Shaping a nanobody against HisF

The target is the imidazole glycerol phosphate synthase subunit HisF from Blochmanniella pennsylvanica: MLAKRIIPCLDVGNNKVIKGIQFKDHKIVGDILELANRYAKSGADELVFYDITASPNDQVVNKRWISQIAKVINIPFCVAGGINTLKQAKQILASGADKISINSPALINPMLIQELADHLGTQCVVVSIDTWHNPQKKIYQVKCYTGDSTRAKITTWQTLDWVKKVQEYGAGEIVLNMMNQDGMKNGYDLDQLRNIRKHCQVPLIASGGAGTYQHFLEAFRDADVDGALAASVFHNQIIDIHKLKQFLNKEGIKIRLC

The starting nanobody, numbered sequentially along its chain: QVQLQESGGGLVQAGGSLRLSCAASGSTSSIDIMGWYRQAPGKEREFVAAIFSEGIKNYADSVKGRFTISRDNAKNTVYLQMNSLKPEDTAVYYCAVGLKRRRSGLYWGQGTQVTVSS

The two are predicted to dock like this:
């Protein structure tokens, strides 16, 4: 049995503060390095960085912060955002990231998953899925471009069908972003997680809805996820990662304490 | 193994149309997604369009509304109807095929040249 993972998520960008507030200049990048180092020392198992300012032409900035992160932490980290090609993914891994994550690019071109898995290995390829429970239709639908309100839309994919398809194409890990629960701190959609788990043969990461130690326990114990991704509960110090891991260990969850 | 053979490329004036075909042969029973990429001189290969065996279609933004992808599952053949062609569409067009199996990667055709004169 593999140990369960606690995974803080950090946004990166010129106009983004670590806690999701707008930022600009090198001082804000330095704050990300400090926060990343603090999470690694607090017992985080991995980190995820969403690069909200990534563009095809911003190669120097992306390389610097990635390589700087790689120098200050000794845990694996994943880079997401703006990855549309094999070349871009190779550059990110060469800069020191351990994994890359794609969302909308995979929905636009599912062959990208197969290309990345073939050249980089499945263990490097994370597919993030924004899942929306439609209350009228009583189905789970995949959304794309959810970070941009002018482009956000519901795709033709039901969530379970897309989960199956990305695995067939070589995704090595799936992050399920539960949009209805995101930011609410009322817990995860355990019914959905249990159902997805049955059809997910790769690591499954829960995202969206965590607010308490009990919510993490429910995801691990009741839905058998492999990791839990969260942002604001850690950034706002509502939950201390070390104490969370002690709680989970006491409750019988296999989790690394050092 | 899967072998891919493209056809239908050529020279056309701007505003014109071409239809590309790609026939798959060999071990074709596990083919799921078929599609097209293109590569202009000095540029990276880029996605154009794809179609799943169940008929779901995807297009790059640059070709949406002008190009139509279709397939004949019985013949294991994918088609790309290219209308309202622009000089910017000039490229070598590659057929690509993905199987249902993990880690199989993509199979590629040899490419067919499309040249759009102004």
């Amino acid at each position: 049995m593999l140990a369960k993972r606690i995974i803080p998520c950090l946004d990166v960008g010129n106009n983004k503060v670590i806690k999701g507030i707008q930022f600009k200049d090198h001082k804000i990048v330095g704050d990300i390095l400090e926060l990343a180092n603090r999470y690694a020392k607090s017992g985080a198992d991995e980190l995820v960085f969403y690069d909200i300012t990534a563009s095809p032409n911003d190669q120097v900035v992306n390389k610097r912060w990635i390589s700087q992160i790689a120098k200050v932490i000794n845990i694996p980290f994943c880079v997401a955002g703006g990855i549309n090609t094999l070349k871009q993914a190779k550059q990110i891994l060469a800069s020191g990231a351990d994994k890359i994550s794609i969302n909308s690019p995979a929905l636009i071109n599912p062959m990208l998953i197969q290309e990345l898995a073939d050249h980089l290995g499945t263990q490097c390829v994370v597919v993030s899925i924004d899942t929306w429970h439609n209350p009228q239709k009583k189905i789970y639908q995949v959304k794309c471009y959810t970070g941009d309100s002018t482009r956000a839309k519901i795709t033709t994919w039901q969530t379970l069908d897309w989960v199956k398809k990305v695995q067939e194409y070589g995704a090595g890990e799936i992050v399920l972003n539960m949009m209805n629960q995101d930011g609410m701190k009322n817990g995860y959609d355990l019914d959905q997680l249990r159902n997805i788990r049955k059809h997910c043969q790769v690591p499954l990461i829960a995202s969206g809805g965590a607010g308490t130690y009990q919510h993490f326990l429910e995801a691990f114990r009741d839905a058998d996820v492999d990791g839990a991704l969260a942002a604001s509960v850690f950034h706002n110090q509502i939950i201390d990662i070390h104490k969370l891991k002690q709680f989970l260990n006491k409750e019988g969850i296999k989790i690394r304490l050092c | 193994q899967v072998q891919l053979q493209e056809s239908g490329g050529g020279l056309v004036q701007a505003g014109g149309s071409l239809r590309l075909s790609c026939a798959a042969s060999g071990s074709t029973s596990s083919i799921d997604i078929m599609g097209w990429y293109r590569q202009a001189p000095g540029k990276e290969r880029e996605f154009v369009a794809a179609i799943f065996s169940e008929g779901i279609k995807n297009y790059a933004d640059s070709v949406k509304g002008r190009f139509t992808i279709s397939r004949d599952n019985a013949k294991n053949t994918v088609y790309l109807q290219m209308n309202s062609l622009k000089p910017e569409d000039t490229a070598v067009y590659y057929c690509a095929v993905g199987l249902k199996r993990r880690r199989s990667g993509l199979y590629w055709g040899q490419g067919t040249q499309v040249t759009v004169s102004s």

All structures and binding effects here are computed rather than measured, and they could be mistaken.

Problem: Suppose we swap R to Q at position 103 and L to W at position 106, both in the binder's CDR3. What happens to binding?

Solution: Predicted binding drops sharply, and no reliable pose emerges. In the starting design, R103 only grazes the target's D118, while L106 rests against the target's M111 and Q114. Tryptophan may be too bulky there, but the two swaps cannot be judged separately. The start remains the running best.

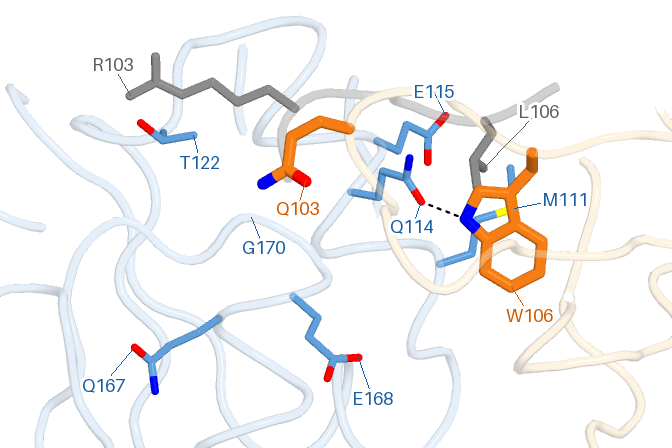
The swaps R to Q at 103 and L to W at 106 near target M111, Q114, E115 and E168, with old side chains gray, new ones orange and target residues blue. Here and below, any dashes link polar atoms that lie close in one sampled model; only those that persist from model to model count as bonds in the text.

Problem: Does L to F at position 106, on its own, impair binding?

Solution: Yes, predicted binding is badly impaired, and the model cannot place the binder with confidence. Phenylalanine is hydrophobic like leucine, but larger and stiffer. In this sequence, the ring may not settle where leucine meets the target's M111 and Q114. We keep the start.

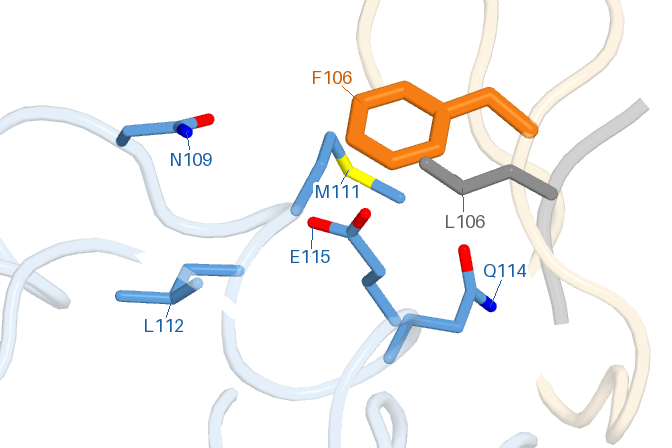
L to F at 106, beside target M111, Q114 and E115.

Problem: In the model, do G to I at position 35 in CDR1 and F to Y at position 52 in CDR2 tighten or loosen the complex?

Solution: They loosen the modelled complex greatly, leaving no dependable pose. The binder's G35 lies at the edge of target M111, and its F52 nestles against target P110, W157, K165 and Y169. A branched side chain at 35 could crowd the interface, or a hydroxyl at 52 could suit that largely nonpolar patch poorly. Neither swap is kept.

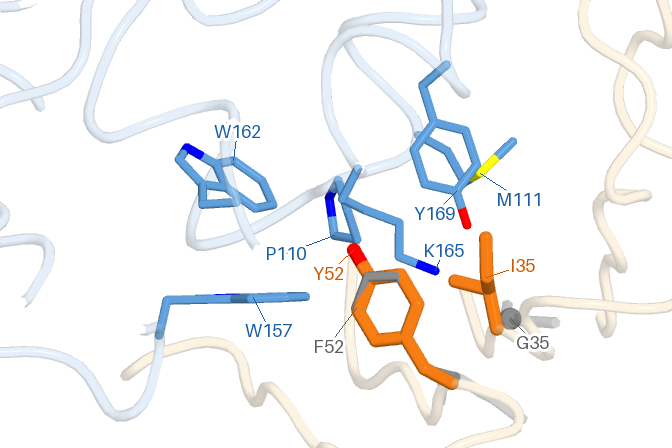
G to I at 35 and F to Y at 52, with target P110, M111, W157, K165 and Y169.

Problem: Would a variant with K to R at position 100 and R to T at position 102, both in CDR3, bind less well than the running best?

Solution: No, it is predicted to bind about as well. Either residue at 100 just brushes the target's E168. The binder's R102 makes a backbone-to-backbone hydrogen bond with E168, whereas T102 hardly reaches it, so that bond appears dispensable. The running best stays.

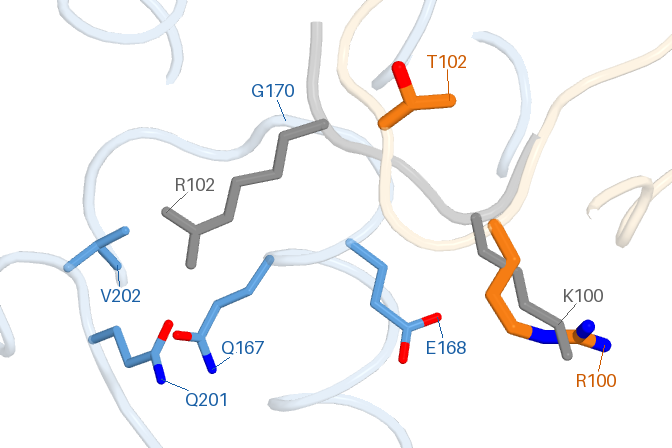
K to R at 100 and R to T at 102, near target Q167, E168 and G170.

Problem: Suppose we combine F to M at position 52 with L to F at position 106. How does binding respond?

Solution: Predicted binding increases. The binder's M52 keeps all four of phenylalanine's partners, target P110, W157, K165 and Y169. Its F106 lies against target M111 and Q114 and now reaches E115 and D118 too. Binder A50 also gains contact with target M111, and binder N58 with target P110.

The same swap at 106 fares badly alone, so its effect depends on its company. Perhaps flexible methionine lets the binder seat itself in a way that accommodates the ring, although M52 is never tested alone. This pair becomes the running best.

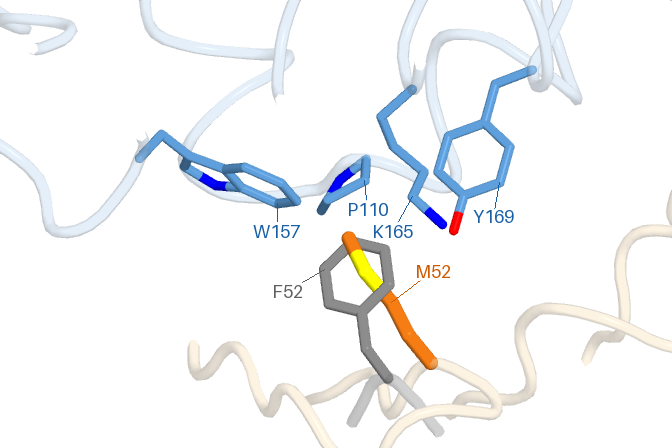
F to M at 52, among target P110, W157, K165 and Y169.

Problem: Does S to G at position 104 in CDR3 impair binding?

Solution: No, it improves predicted binding. Serine and glycine alike only skim the target's D118, and the gains appear nearby. Binder R101 now leans on target G170, and the backbone of binder F106 hydrogen-bonds to D118. Glycine permits backbone angles that other residues resist, which may help the loop settle. G104 joins the running best.

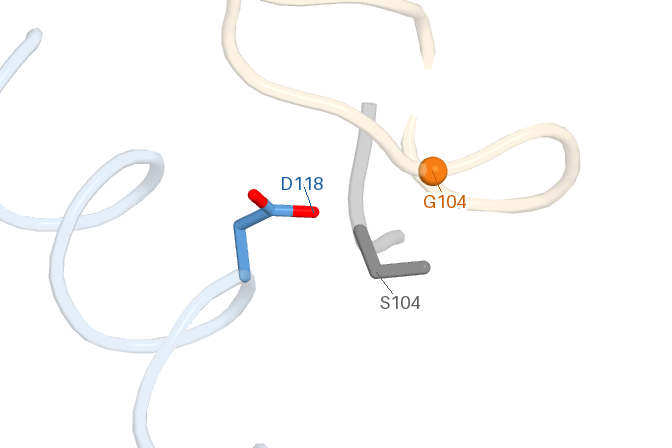
S to G at 104, next to target D118.

Problem: In the model, do A to N at position 96 and G to I at position 104 tighten or loosen the complex?

Solution: They loosen it severely, and no convincing pose is predicted. The binder's A96, at the base of CDR3, has only fleeting contact with target M111, as G104 does with target D118. Asparagine brings a polar amide toward a greasy methionine, and isoleucine removes the loop freedom just gained. Either could be responsible, and both are dropped.

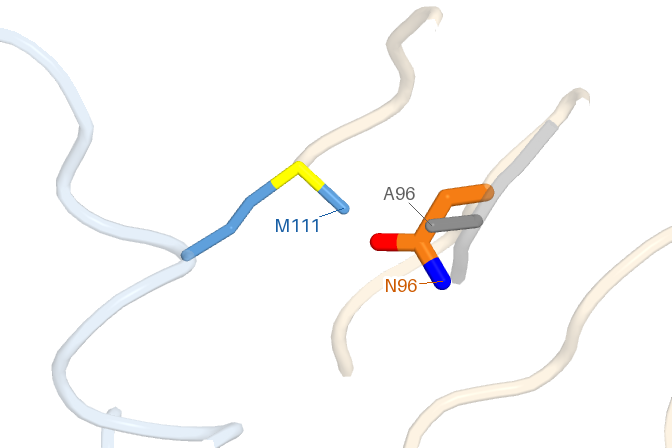
A to N at 96, near target M111.

Problem: Would a variant with A to T at position 50 in CDR2 and R to Y at position 101 in CDR3 bind less well than the running best?

Solution: Yes, it is expected to bind less well. Binder T50 meets target M111 just as alanine does. But where binder R101 lies along target E168, Y169 and G170, tyrosine merely grazes E168.

Elsewhere, binder M52 loses target K165, and binder N58 loses target P110 and a hydrogen bond to the backbone of target L107. Binder D32 gains a salt bridge to target K165 and a hydrogen bond to target Y169, and binder E44 meets target K87, yet these apparently do not compensate. The running best stands.

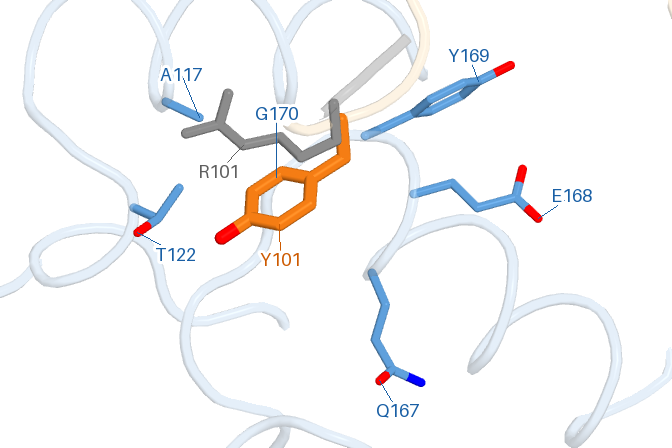
R to Y at 101, near target E168, Y169 and G170.

Problem: Suppose this step brings N to F at position 58 in CDR2 and L to V at position 99 in CDR3. What happens to binding?

Solution: Predicted binding rises. At binder position 58, the hydrogen bond to the target's L107 backbone gives way to a ring lying against target I108 and P110, nonpolar partners well suited to phenylalanine. Binder V99 makes a backbone hydrogen bond to target Q114, which L99 scarcely reaches in the running best. Binder E44 also gains contact with target K87.

The improvement comes even though binder R101 leaves target G170 and the backbones of binder G105 and F106 lose their hydrogen bonds to target D118. Neither swap can claim sole credit, and both enter the running best.

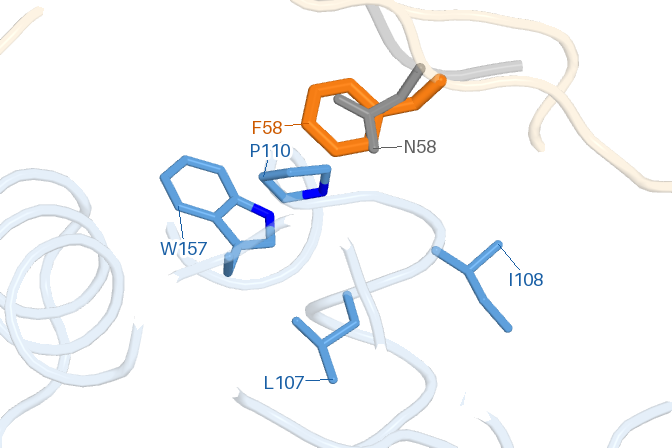
N to F at 58, with target L107, I108, P110 and W157.

Problem: Does A to I at position 96 impair binding?

Solution: Yes, predicted binding is impaired. Binder I96 presses against target M111, which alanine hardly reaches. The binder's framework residues Y37 and F47 also gain M111, and Y37 hydrogen-bonds to target E115. These added contacts do not explain the decline, though a larger side chain might strain the base of the loop. We keep A96.

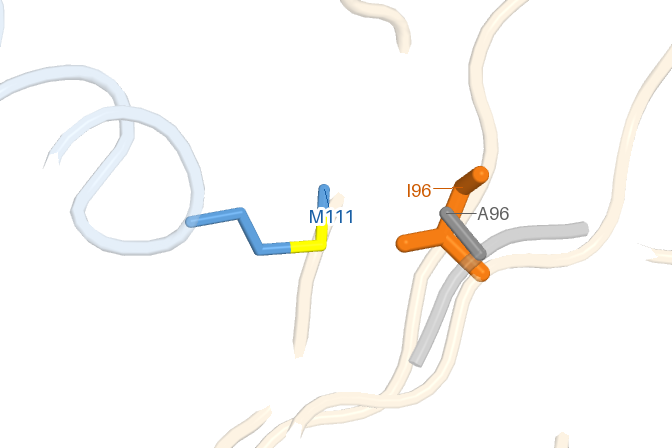
A to I at 96, beside target M111.

Problem: In the model, do G to S at position 35 and G to S at position 105 tighten or loosen the complex?

Solution: They loosen the modelled complex drastically, and the binder has no trustworthy placement. Its G35 and G105 make only glancing contact with target M111 and D118, respectively. A glycine can matter for the room it leaves or the bend it allows, so even serine may be too much at one of these sites. Both glycines stay.

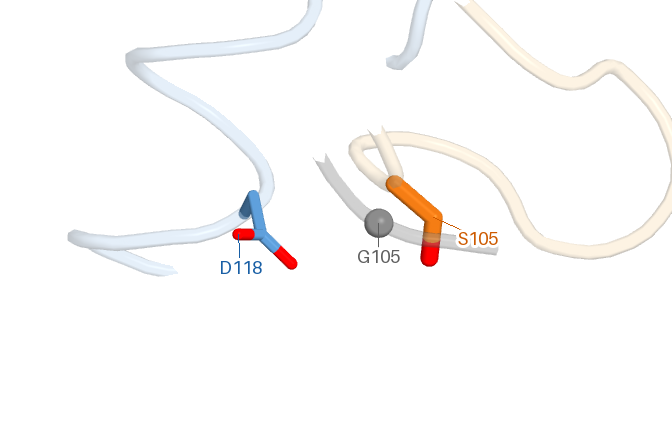
G to S at 105, near target D118.

Problem: Would a variant with G to N at position 98 in CDR3 bind less well than the running best?

Solution: Yes, the prediction is far weaker. Binder N98 sits against target M111 and Q114, which glycine only skims, and binder F106 regains its backbone hydrogen bond to target D118. However, F106 loses its packing against Q114 and D118, and binder M52 loses target K165. The new side chain seems to fill a gap at the expense of better contacts. G98 stays.

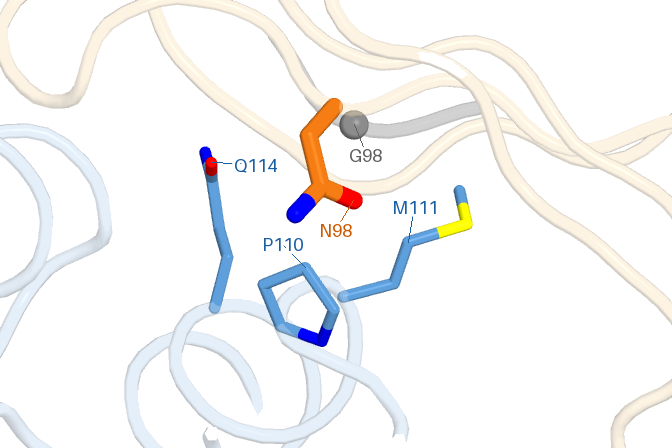
G to N at 98, with target P110, M111 and Q114.

Problem: Suppose we swap I to D at position 33 in CDR1 and F to Y at position 106. What becomes of binding?

Solution: Predicted binding falls steeply, with no reliable pose. Binder I33 normally tucks against target P110, M111 and Y169, a hydrophobic patch where burying a charge should be costly. Tyrosine also adds a hydroxyl to the ring that spans target M111, Q114, E115 and D118. Aspartate is the likelier culprit on chemical grounds, but this step cannot establish that. Neither is kept.

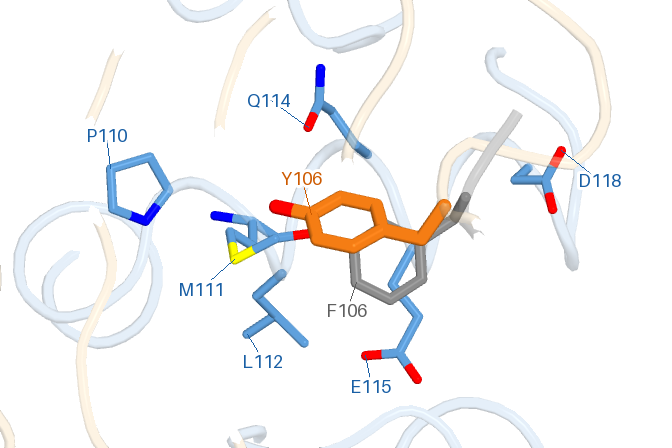
F to Y at 106, with the variant laid onto the earlier design's pose, beside target M111, Q114, E115 and D118.

Problem: Do I to W at position 33 and K to R at position 100 impair binding?

Solution: Yes, predicted binding suffers heavily, and the model finds no convincing arrangement. Binder K100 only brushes target E168, and arginine there is tolerated in an earlier pair. Suspicion therefore falls on tryptophan, which may be too large for isoleucine's place against target P110, M111 and Y169. The running best is unchanged.

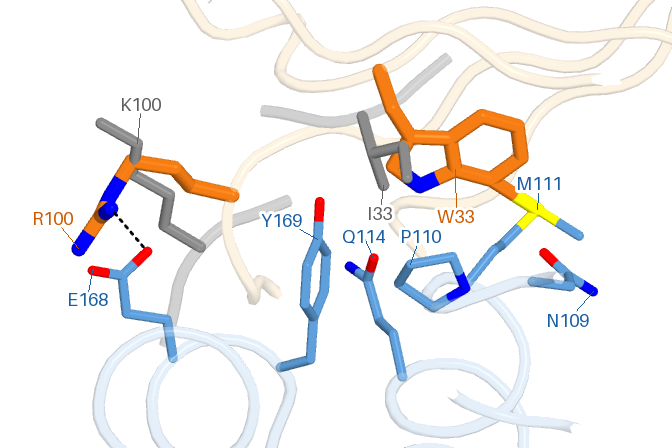
I to W at 33 and K to R at 100, with target P110, M111, E168 and Y169.

Problem: In the model, does K to E at position 100 tighten or loosen the complex?

Solution: Neither; modelled binding is about the same. The binder's lysine makes marginal contact with target E168, and glutamate has no lasting partner on the target. Since reversing the charge matters so little, this side chain probably contributes little. We stay with K100.

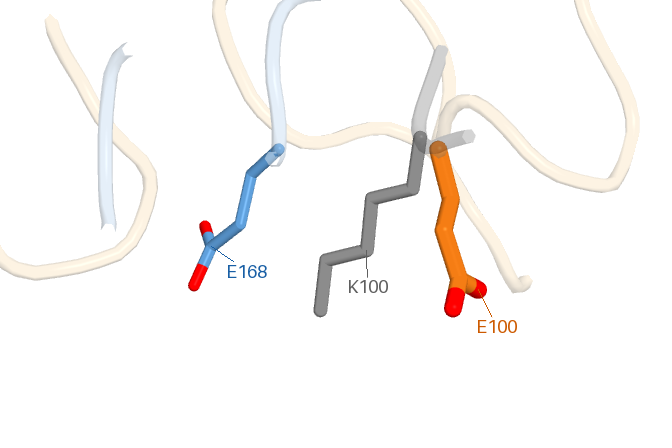
K to E at 100, near target E168.

Problem: Would a variant with V to L at position 99 and F to G at position 106 bind less well than the running best?

Solution: Yes, it is predicted to bind much less well. Binder L99 preserves the backbone hydrogen bond to target Q114. Binder G106, however, holds no steady contact, giving up the ring's packing against target M111, Q114, E115 and D118. That loss is the probable cause, though the swaps come together. Both are discarded.

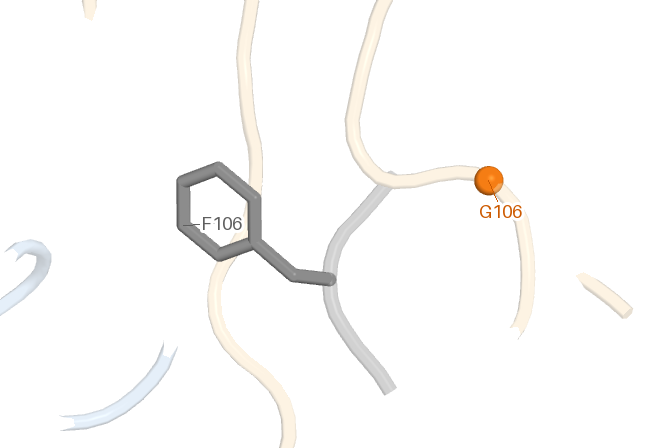
F to G at 106, with the old binder laid onto the new pose and no target residue close enough to be drawn.

The overall best carries F to M at 52, N to F at 58, L to V at 99, S to G at 104 and L to F at 106. It is predicted to bind far better than the start, with a confidently modelled interface.

Its sequence is: QVQLQESGGGLVQAGGSLRLSCAASGSTSSIDIMGWYRQAPGKEREFVAAIMSEGIKFYADSVKGRFTISRDNAKNTVYLQMNSLKPEDTAVYYCAVGVKRRRGGFYWGQGTQVTVSS

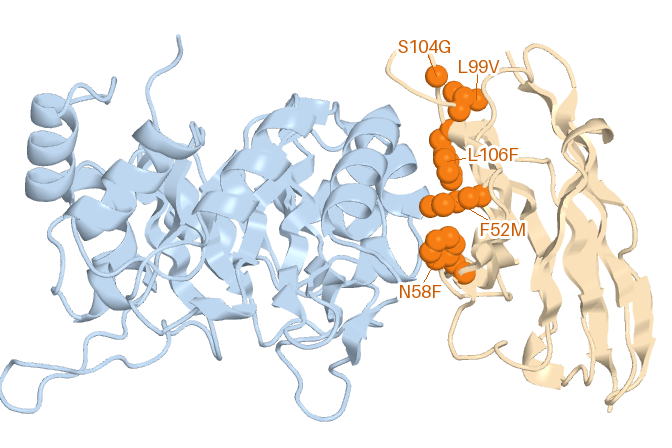
The whole final complex, with the target pale blue, the binder pale orange and side chains that differ from the start as orange spheres.

What does this target want? The predictions favor well-fitted nonpolar side chains over its largely helical patch. On the binder, that means isoleucine at 33 against target P110, M111 and Y169, methionine at 52 against P110, W157, K165 and Y169, isoleucine at 56 on W157, and phenylalanine at 58 on I108 and P110. Phenylalanine at 106 covers target M111, Q114, E115 and D118, but is favored only in designs that also carry M52.

Polar contacts complete the modelled interface. Binder D32 and E54 form salt bridges with target K165, and binder E44 with target K87. Binder Y37 hydrogen-bonds to target N109, and the backbone of binder V99 to target Q114.

The predictions also favor staying small, with alanine at binder position 96 and glycine at 98 and 104, and less certainly glycine at 35 and 105, which are changed only in pairs. Position 100 appears permissive. They argue against charge or great bulk at 33, against stripping the side chain from 106, and against filling the gaps around target M111 merely to add contacts.